The binder covers a surface of an archaeal thioredoxin where a tryptophan and a proline flank a cysteine of the redox motif, with an acidic stretch and a loop bearing arginine and histidine nearby. The binder is a nanobody, numbered sequentially along its chain and not by an antibody scheme. All structures and binding outcomes here come from computation, not experiment.

Target sequence: MERLTGADFDGTKLSRDGTLAVTFSAKWCPYCRDFMAKFKTAELSVEKAMGDVTDEESALWDDFKLEVVPTLVLFRDGEAVWRRDGARHVGLNGADIDALRAAL

Starting nanobody: QVQLQESGGGLVQAGGSLRLSCAASGRTDSIEIMGWFRQAPGTEREFVAAILWSGGSAYYADSVKGRFTISIDKAKNTVYLQMNSLKPEDTAVYYCAAQDRRLPTMRMHYWGQGTQVTVSS

Each mutant is compared with the parent sequence, meaning the best design so far. Substitutions are always in the binder.

What happens when I33F, L52K and D100P are combined? Binder Ile33 grazes target Trp28 and Pro30, Leu52 rests on that proline, and the Asp100 backbone hydrogen-bonds to target Arg88. Predicted binding is greatly reduced. No reliable pose emerges; a charge beside Pro30 or a proline stiffening CDR3 could be responsible.

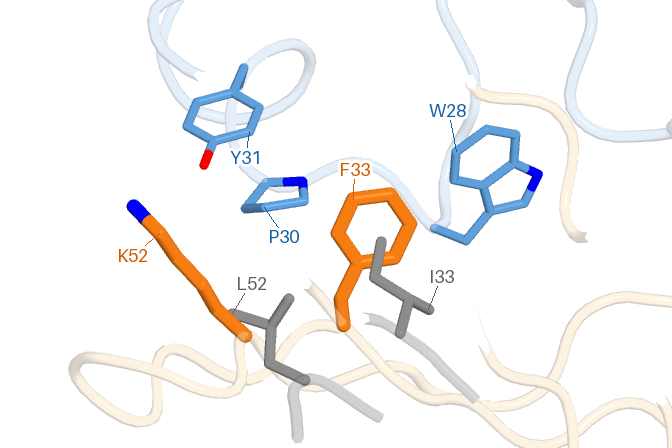
L52K and I33F near target Trp28, Pro30 and Tyr31, with old side chains gray, new ones orange and target residues blue. Throughout, dashed lines are the polar contacts of just the one model drawn; the discussion ignores those that don't recur across predictions.

How does D100F fare alone, at the CDR3 position whose backbone meets target Arg88? The mutant is predicted to bind far worse and has no dependable pose. Since the original contact uses the backbone, aspartate may matter by supporting the loop's shape.

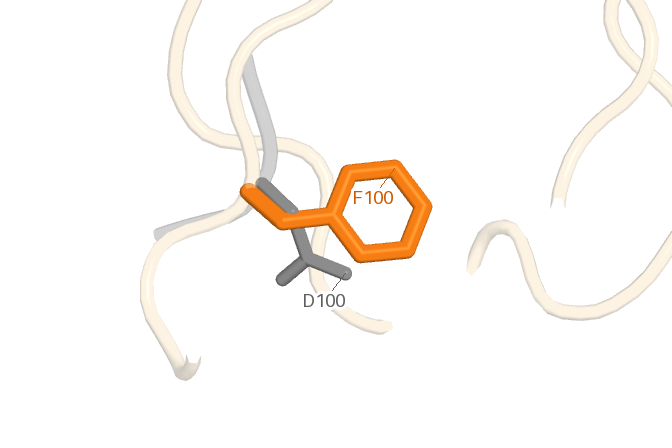
D100F, with no target residue close enough to be drawn.

What about A50V, L103W and P104D? Binder Ala50 lies against target Trp28, the Leu103 backbone bonds to target Arg88, and Pro104 brushes target Glu67, Val68 and Arg88. The predicted effect is negative. The model cannot place this mutant confidently, so added bulk and an acid near Glu67 are only possible causes.

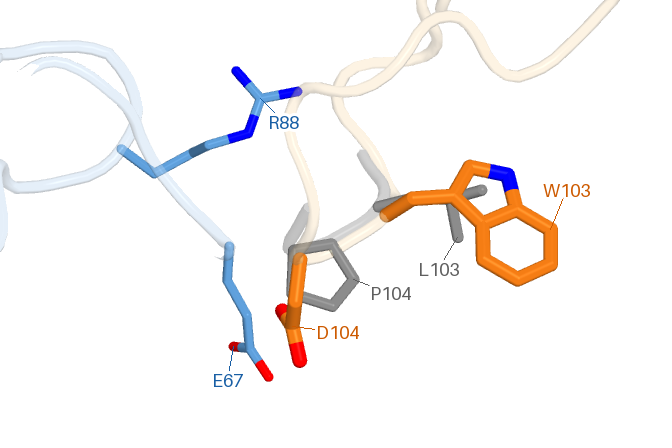
P104D and L103W with target Glu67 and Arg88.

Does M108L change anything? Binder Met108, in CDR3, touches target Trp28 and Glu56, and its backbone hydrogen-bonds to Glu56. The mutant is predicted to bind better and becomes the parent sequence. Leu108 keeps only the Trp28 contact, while binder Met106 gains target Tyr31. The binder's Asp62 loses its salt bridge to target Lys27, but its Glu44 escapes a like-charge approach to target Glu57. Leucine may let the interface settle more comfortably around the tryptophan.

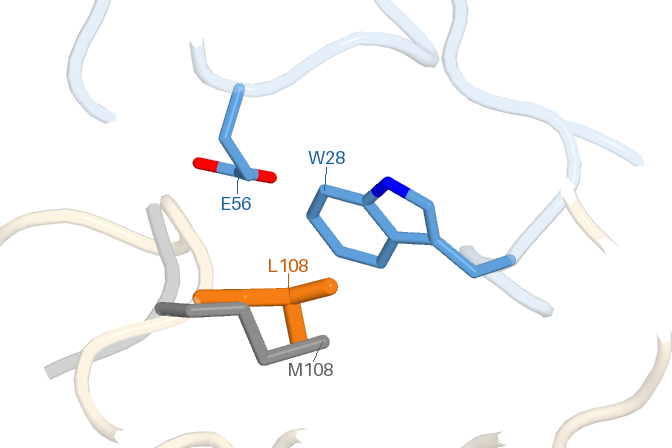
M108L beside target Trp28 and Glu56.

What follows from A50G, L52Y and P104V? In CDR2, Ala50 is near target Trp28 and Leu52 covers target Pro30, while Pro104 in CDR3 skims target Glu67. Together they are predicted to impair binding. Binder Tyr52 adds target Tyr31 and Val104 leans on Glu67, but Gly50 makes no lasting contact, and framework contacts with target Thr54 and Glu56 disappear. Glycine may loosen CDR2, though its share is not isolated.

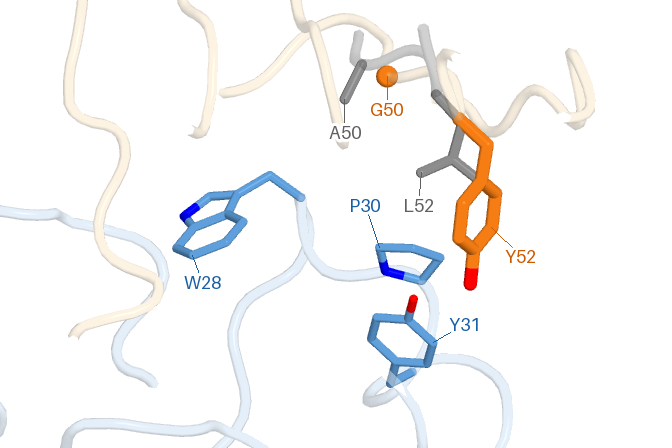
L52Y and A50G with target Trp28, Pro30 and Tyr31.

How do I33S, Y59H and R107K play out? Binder Ile33 touches target Pro30, and Tyr59 lies on target Pro30 and Arg33. Binder Arg107 meets target Trp61, bonds to the Glu56 backbone and forms salt bridges with target Glu56 and Asp62. Predicted binding is reduced. His59 gains hydrogen bonds to the target's Lys27 and Trp28 backbone, but Ser33 lets go of Pro30 and Lys107 keeps neither salt bridge. Lysine may span the acidic patch less well than arginine's broad tip.

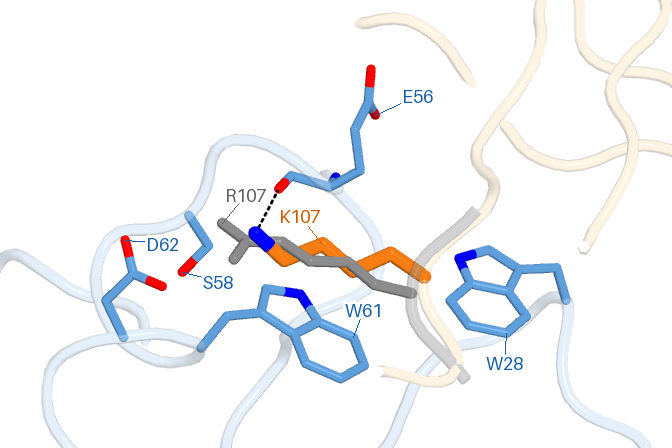
R107K among target Trp28, Glu56, Ser58, Trp61 and Asp62.

What results from Y59F, R101L and L108M? Binder Tyr59 covers target Pro30 and Arg33, Arg101 lightly touches target Arg88 and His89, and Leu108 sits on target Trp28. This mutant is less likely to bind, by the model. Phe59 keeps the packing, the Leu101 backbone bonds to Arg88, and Met108 regains Glu56. However, binder Met106 loses target Tyr31 and Arg107 loses its bond to the Glu56 backbone. Undoing M108L plausibly contributes.

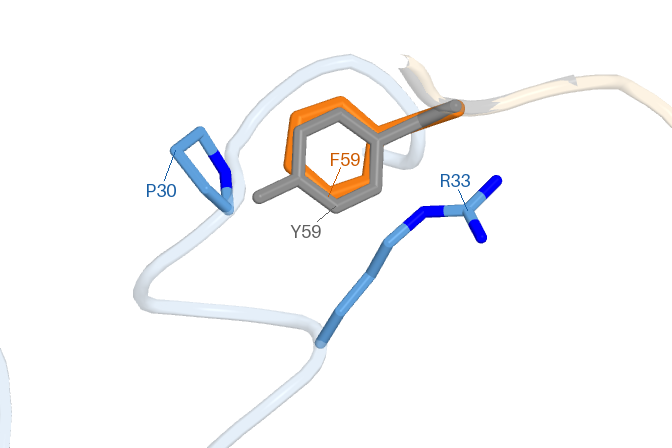
Y59F against target Pro30 and Arg33.

Where do I33L, Q99L and R101K lead? Binder Ile33 rests on target Pro30, Gln99 grazes target Trp28 and Arg88, and Arg101 skims target Arg88 and His89. Predicted binding is greatly improved, and all three pass into the parent sequence. Leu33 stays on Pro30, Leu99 remains marginal, the Lys101 backbone bonds to His89, and binder Met106 gains Trp28. These modest changes hardly explain so large a gain; better seating of CDR3 is one possibility.

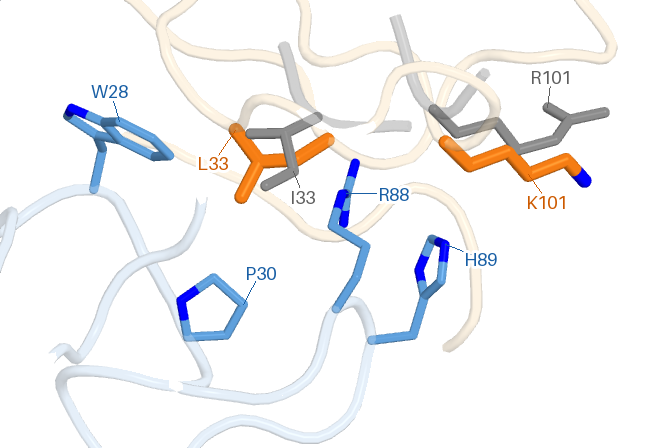
I33L and R101K with target Trp28, Pro30, Arg88 and His89.

What do L33R, L103E and T105N do? Binder Leu33 lies on target Pro30, the Leu103 backbone bonds to target Arg88, and Thr105 touches target Glu67. The predicted effect is strongly negative. Glu103 and Asn105 preserve those contacts, but the binder's new Arg33 only brushes Pro30. Hydrogen bonds from binder Glu32 to target Tyr31 and from binder Lys101 to target His89 vanish. A charged side chain probably suits the nonpolar proline poorly.

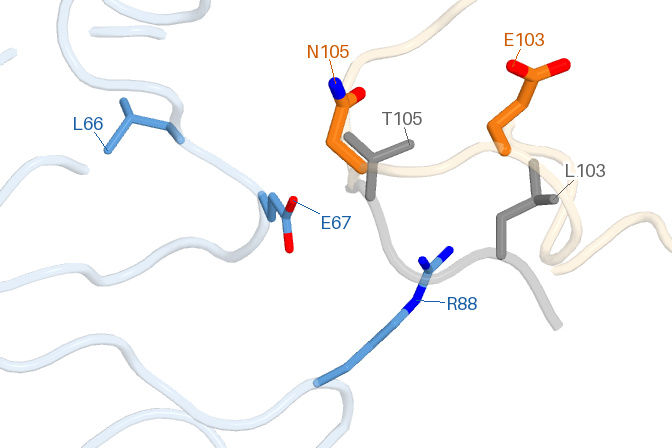
T105N and L103E near target Leu66, Glu67 and Arg88.

What does L99Y do alone, given that binder Leu99 makes only glancing contact with target Trp28 and Arg88? It is predicted to impair binding severely. Tyr99 just reaches target His89. Binder Glu32 trades its Arg88 salt bridge for a hydrogen bond to His89, and the backbones of binder Asp100 and Lys101 release Arg88 and His89. The large ring seems to disturb how its neighbors meet this target loop.

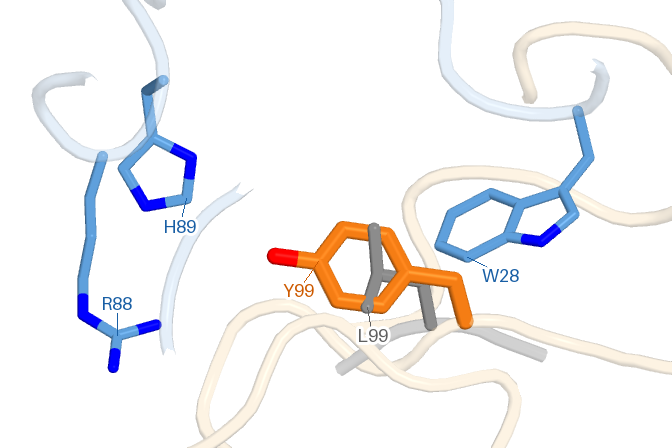
L99Y with target Trp28, Arg88 and His89.

How does the binder respond to L52Y, L103V and L108P? Its Leu52 covers target Pro30, its Leu103 backbone holds target Arg88, and its Leu108 meets target Trp28. The mutant is predicted to bind worse. Tyr52 adds a hydrogen bond to target Tyr31, Val103 keeps the backbone bond, and Pro108 touches Trp28 and Glu56. Yet binder Leu33 leaves Pro30, Phe37 leaves Trp28 and Glu32 loses Tyr31, suggesting that the new contacts displace useful ones.

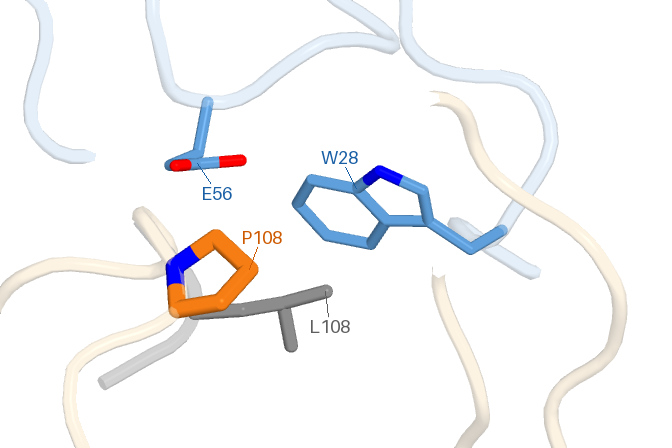
L108P next to target Trp28 and Glu56.

What if L52V and T105N accompany L99Y? Binder Leu52 touches target Pro30, Thr105 touches target Glu67, and Leu99 skims target Trp28 and Arg88. Predicted binding falls steeply. Val52 and Asn105 keep their partners, and Tyr99 now hydrogen-bonds to Arg88. The same bonds from binder Glu32, Asp100 and Lys101 break as with L99Y alone, which points to the tyrosine.

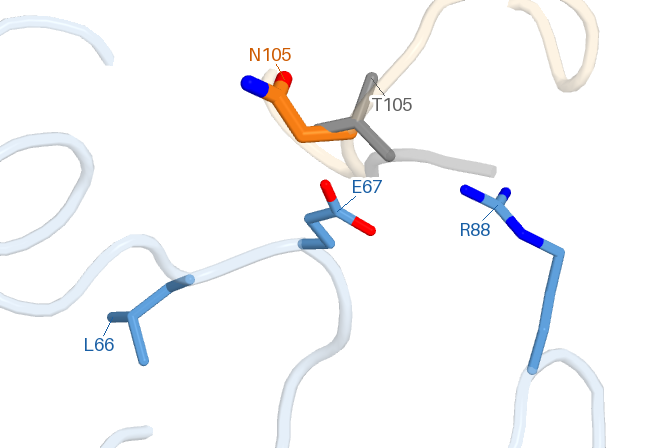
T105N with target Leu66, Glu67 and Arg88.

What comes of L52M, M106H and R107I? Binder Leu52 sits on target Pro30. Met106 nestles among target Trp28, Tyr31, Val68, Val69 and Arg88, pairing backbones with Glu67, while Arg107 engages target Glu56, Trp61 and Asp62. By the model, the mutant is far less likely to bind. Met52 retains Pro30, His106 exchanges Arg88 for a bond to the Val69 backbone, and Ile107 keeps only Trp61. Likely costs are a polar ring in a greasy pocket and the missing charge at the acidic patch.

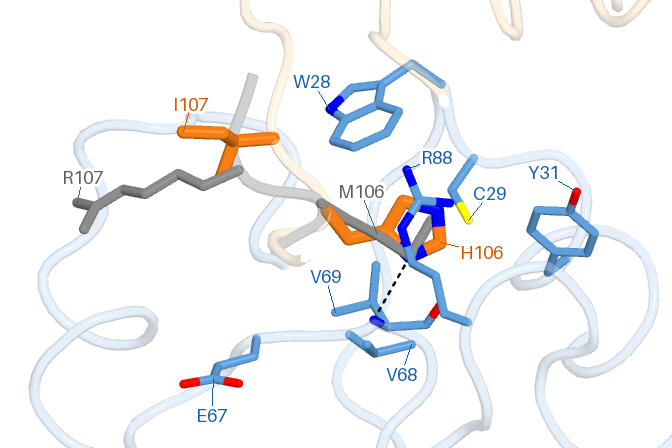
M106H and R107I with target Trp28, Cys29, Tyr31, Glu67, Val68, Val69 and Arg88.

How do L52I, L103R and H109Q compare with the parent sequence? Binder Leu52 contacts target Pro30, the Leu103 backbone bonds to target Arg88, and His109 has no regular partner. The predicted effect is positive, and all three are carried forward. Ile52 and Arg103 keep the same contacts, Gln109 stays clear of the target, and binder Met106 adds target Cys29. Slightly snugger packing may help, but the contacts do not reveal which substitution matters.

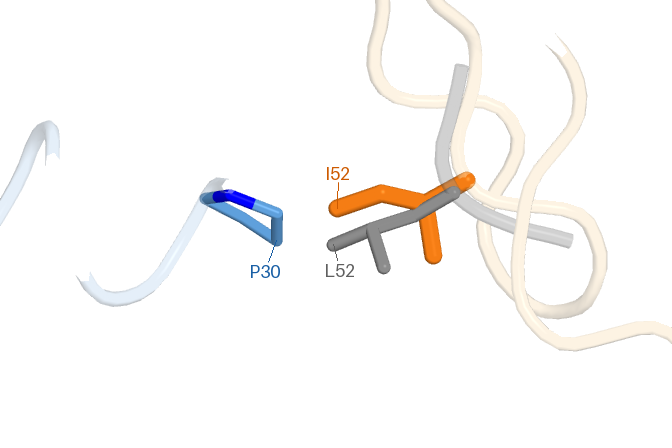
L52I against target Pro30.

Does P104K matter, where binder Pro104 only brushes target Glu67, Val68 and Arg88? Predicted binding is essentially unchanged, and the parent sequence stays. Lys104 is equally peripheral and forms no salt bridge with Glu67, while binder Met106 loses target Cys29. This side chain apparently contributes little.

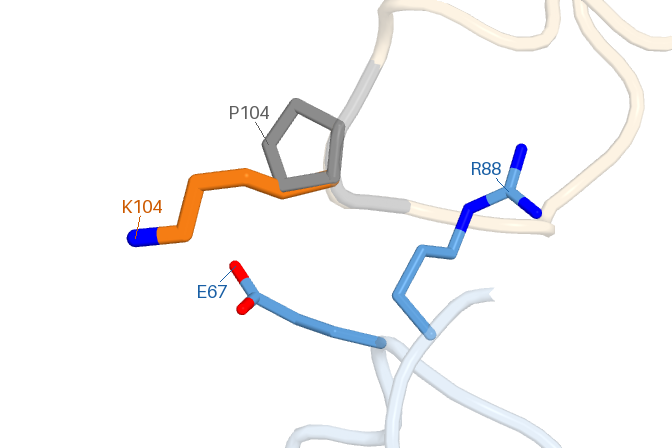
P104K near target Glu67 and Arg88.

What is the effect of A50L, Y59I and L108I? Binder Ala50 grazes target Trp28 and Leu108 rests on it. Tyr59 now bonds to the Trp28 backbone and covers target Trp28, Pro30 and Arg33. The combination is predicted to impair binding. Leu50 and Ile108 both lie against Trp28, but Ile59 loses all hold on it, and binder Glu44 loses a salt bridge to target Arg3. Extra aliphatic packing may not make up for the tyrosine.

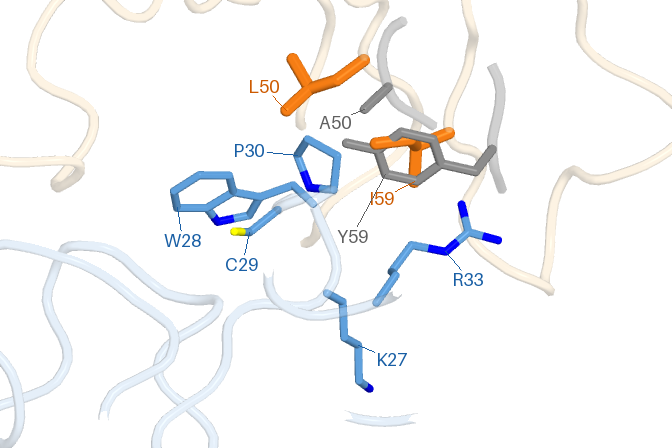
Y59I and A50L with target Lys27, Trp28, Cys29, Pro30 and Arg33.

And E32Q, L33W and Y59L together? Binder Glu32 bonds to target Tyr31 and pairs with target Arg88, Leu33 covers target Pro30, and Tyr59 spans target Trp28, Pro30 and Arg33. Predicted binding is reduced. Gln32 hydrogen-bonds to Arg88 and His89 without a salt bridge, Trp33 shifts to Trp28, and Leu59 keeps the packing but not the bond to the Trp28 backbone. Binder Lys101 also loses His89, and Met106 loses Cys29 and Tyr31. Both the lost charge and the added bulk could contribute.

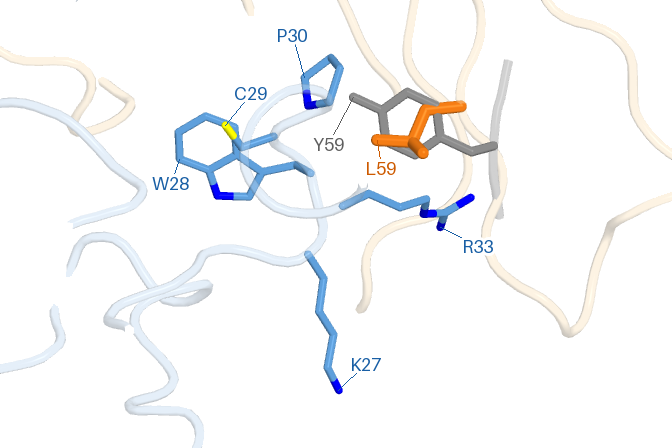
Y59L beside target Lys27, Trp28, Cys29, Pro30 and Arg33.

What happens with Y59L, L99R and R107D? Binder Tyr59 holds target Trp28, Pro30 and Arg33, Leu99 skims target Trp28 and Arg88, and Arg107 engages target Glu56, Trp61 and Asp62. The mutant is predicted to bind much worse, with no trustworthy pose. Repulsion is a reasonable guess, since Asp107 would face the target's acids and Arg99 would approach its Arg88.

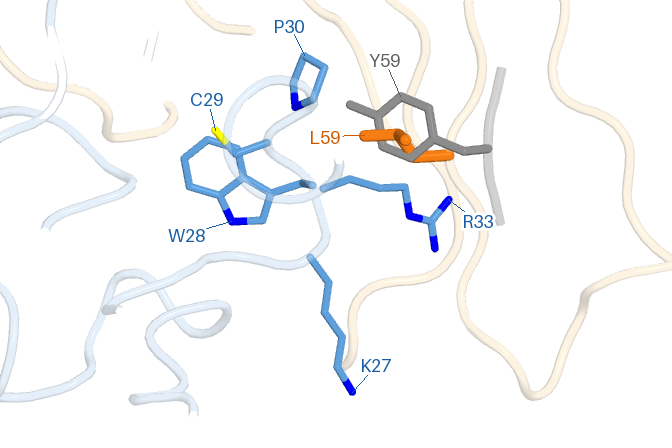
Y59L with target residues Lys27 to Pro30 and Arg33.

How does P104V fare alone, given the light contact of binder Pro104 with target Glu67, Val68 and Arg88? The predicted effect is about neutral, so the parent sequence is kept. Val104 leans on Glu67 and its backbone bonds to Arg88, but binder Thr105 loses Glu67, Met106 loses target Cys29 and Glu44 loses target Arg3. The gains and losses appear to cancel.

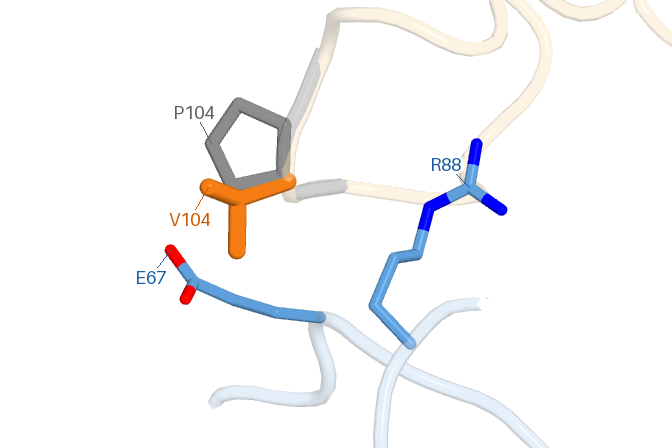
P104V with target Glu67 and Arg88.

The best design overall carries I33L, L52I, Q99L, R101K, L103R, M108L and H109Q. It has a confidently modelled interface and is predicted to bind far better than the starting nanobody.

Final nanobody: QVQLQESGGGLVQAGGSLRLSCAASGRTDSIELMGWFRQAPGTEREFVAAIIWSGGSAYYADSVKGRFTISIDKAKNTVYLQMNSLKPEDTAVYYCAALDKRRPTMRLQYWGQGTQVTVSS

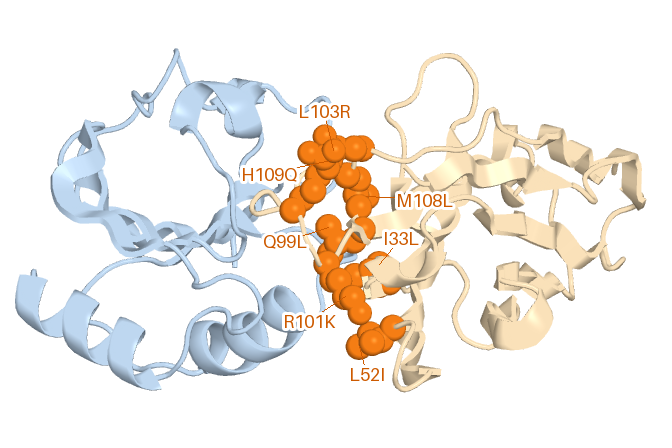
The whole final complex, with the target pale blue, the binder pale orange and side chains that differ from the start as orange spheres.

What, then, does this target want from a binder? The predictions favor nonpolar cover for target Trp28 and Pro30, supplied by binder Leu33, Phe37, Phe47, Ile52 and Leu108, with Tyr59 adding a hydrogen bond to the target backbone. Binder Met106 fills the pocket lined by target Trp28, Cys29, Tyr31, Val68 and Val69. Charges are best matched, with binder Arg107 and Arg45 at the acidic patch of target Glu56 and Asp62, and binder Glu32 at target Arg88. The backbone of binder positions 100, 101 and 103 holds target Arg88 and His89, an arrangement that appears to need aspartate at 100 and a moderate side chain such as leucine at 99. Binder position 104 accepts proline, lysine or valine about equally.

The clearest things to avoid, by the model, are tyrosine at binder position 99 and phenylalanine at 100. Mutants that put charge against target Pro30, replace binder Tyr59, Met106 or Arg107, or alter Ala50 also fare worse in the predictions, though always with other substitutions present.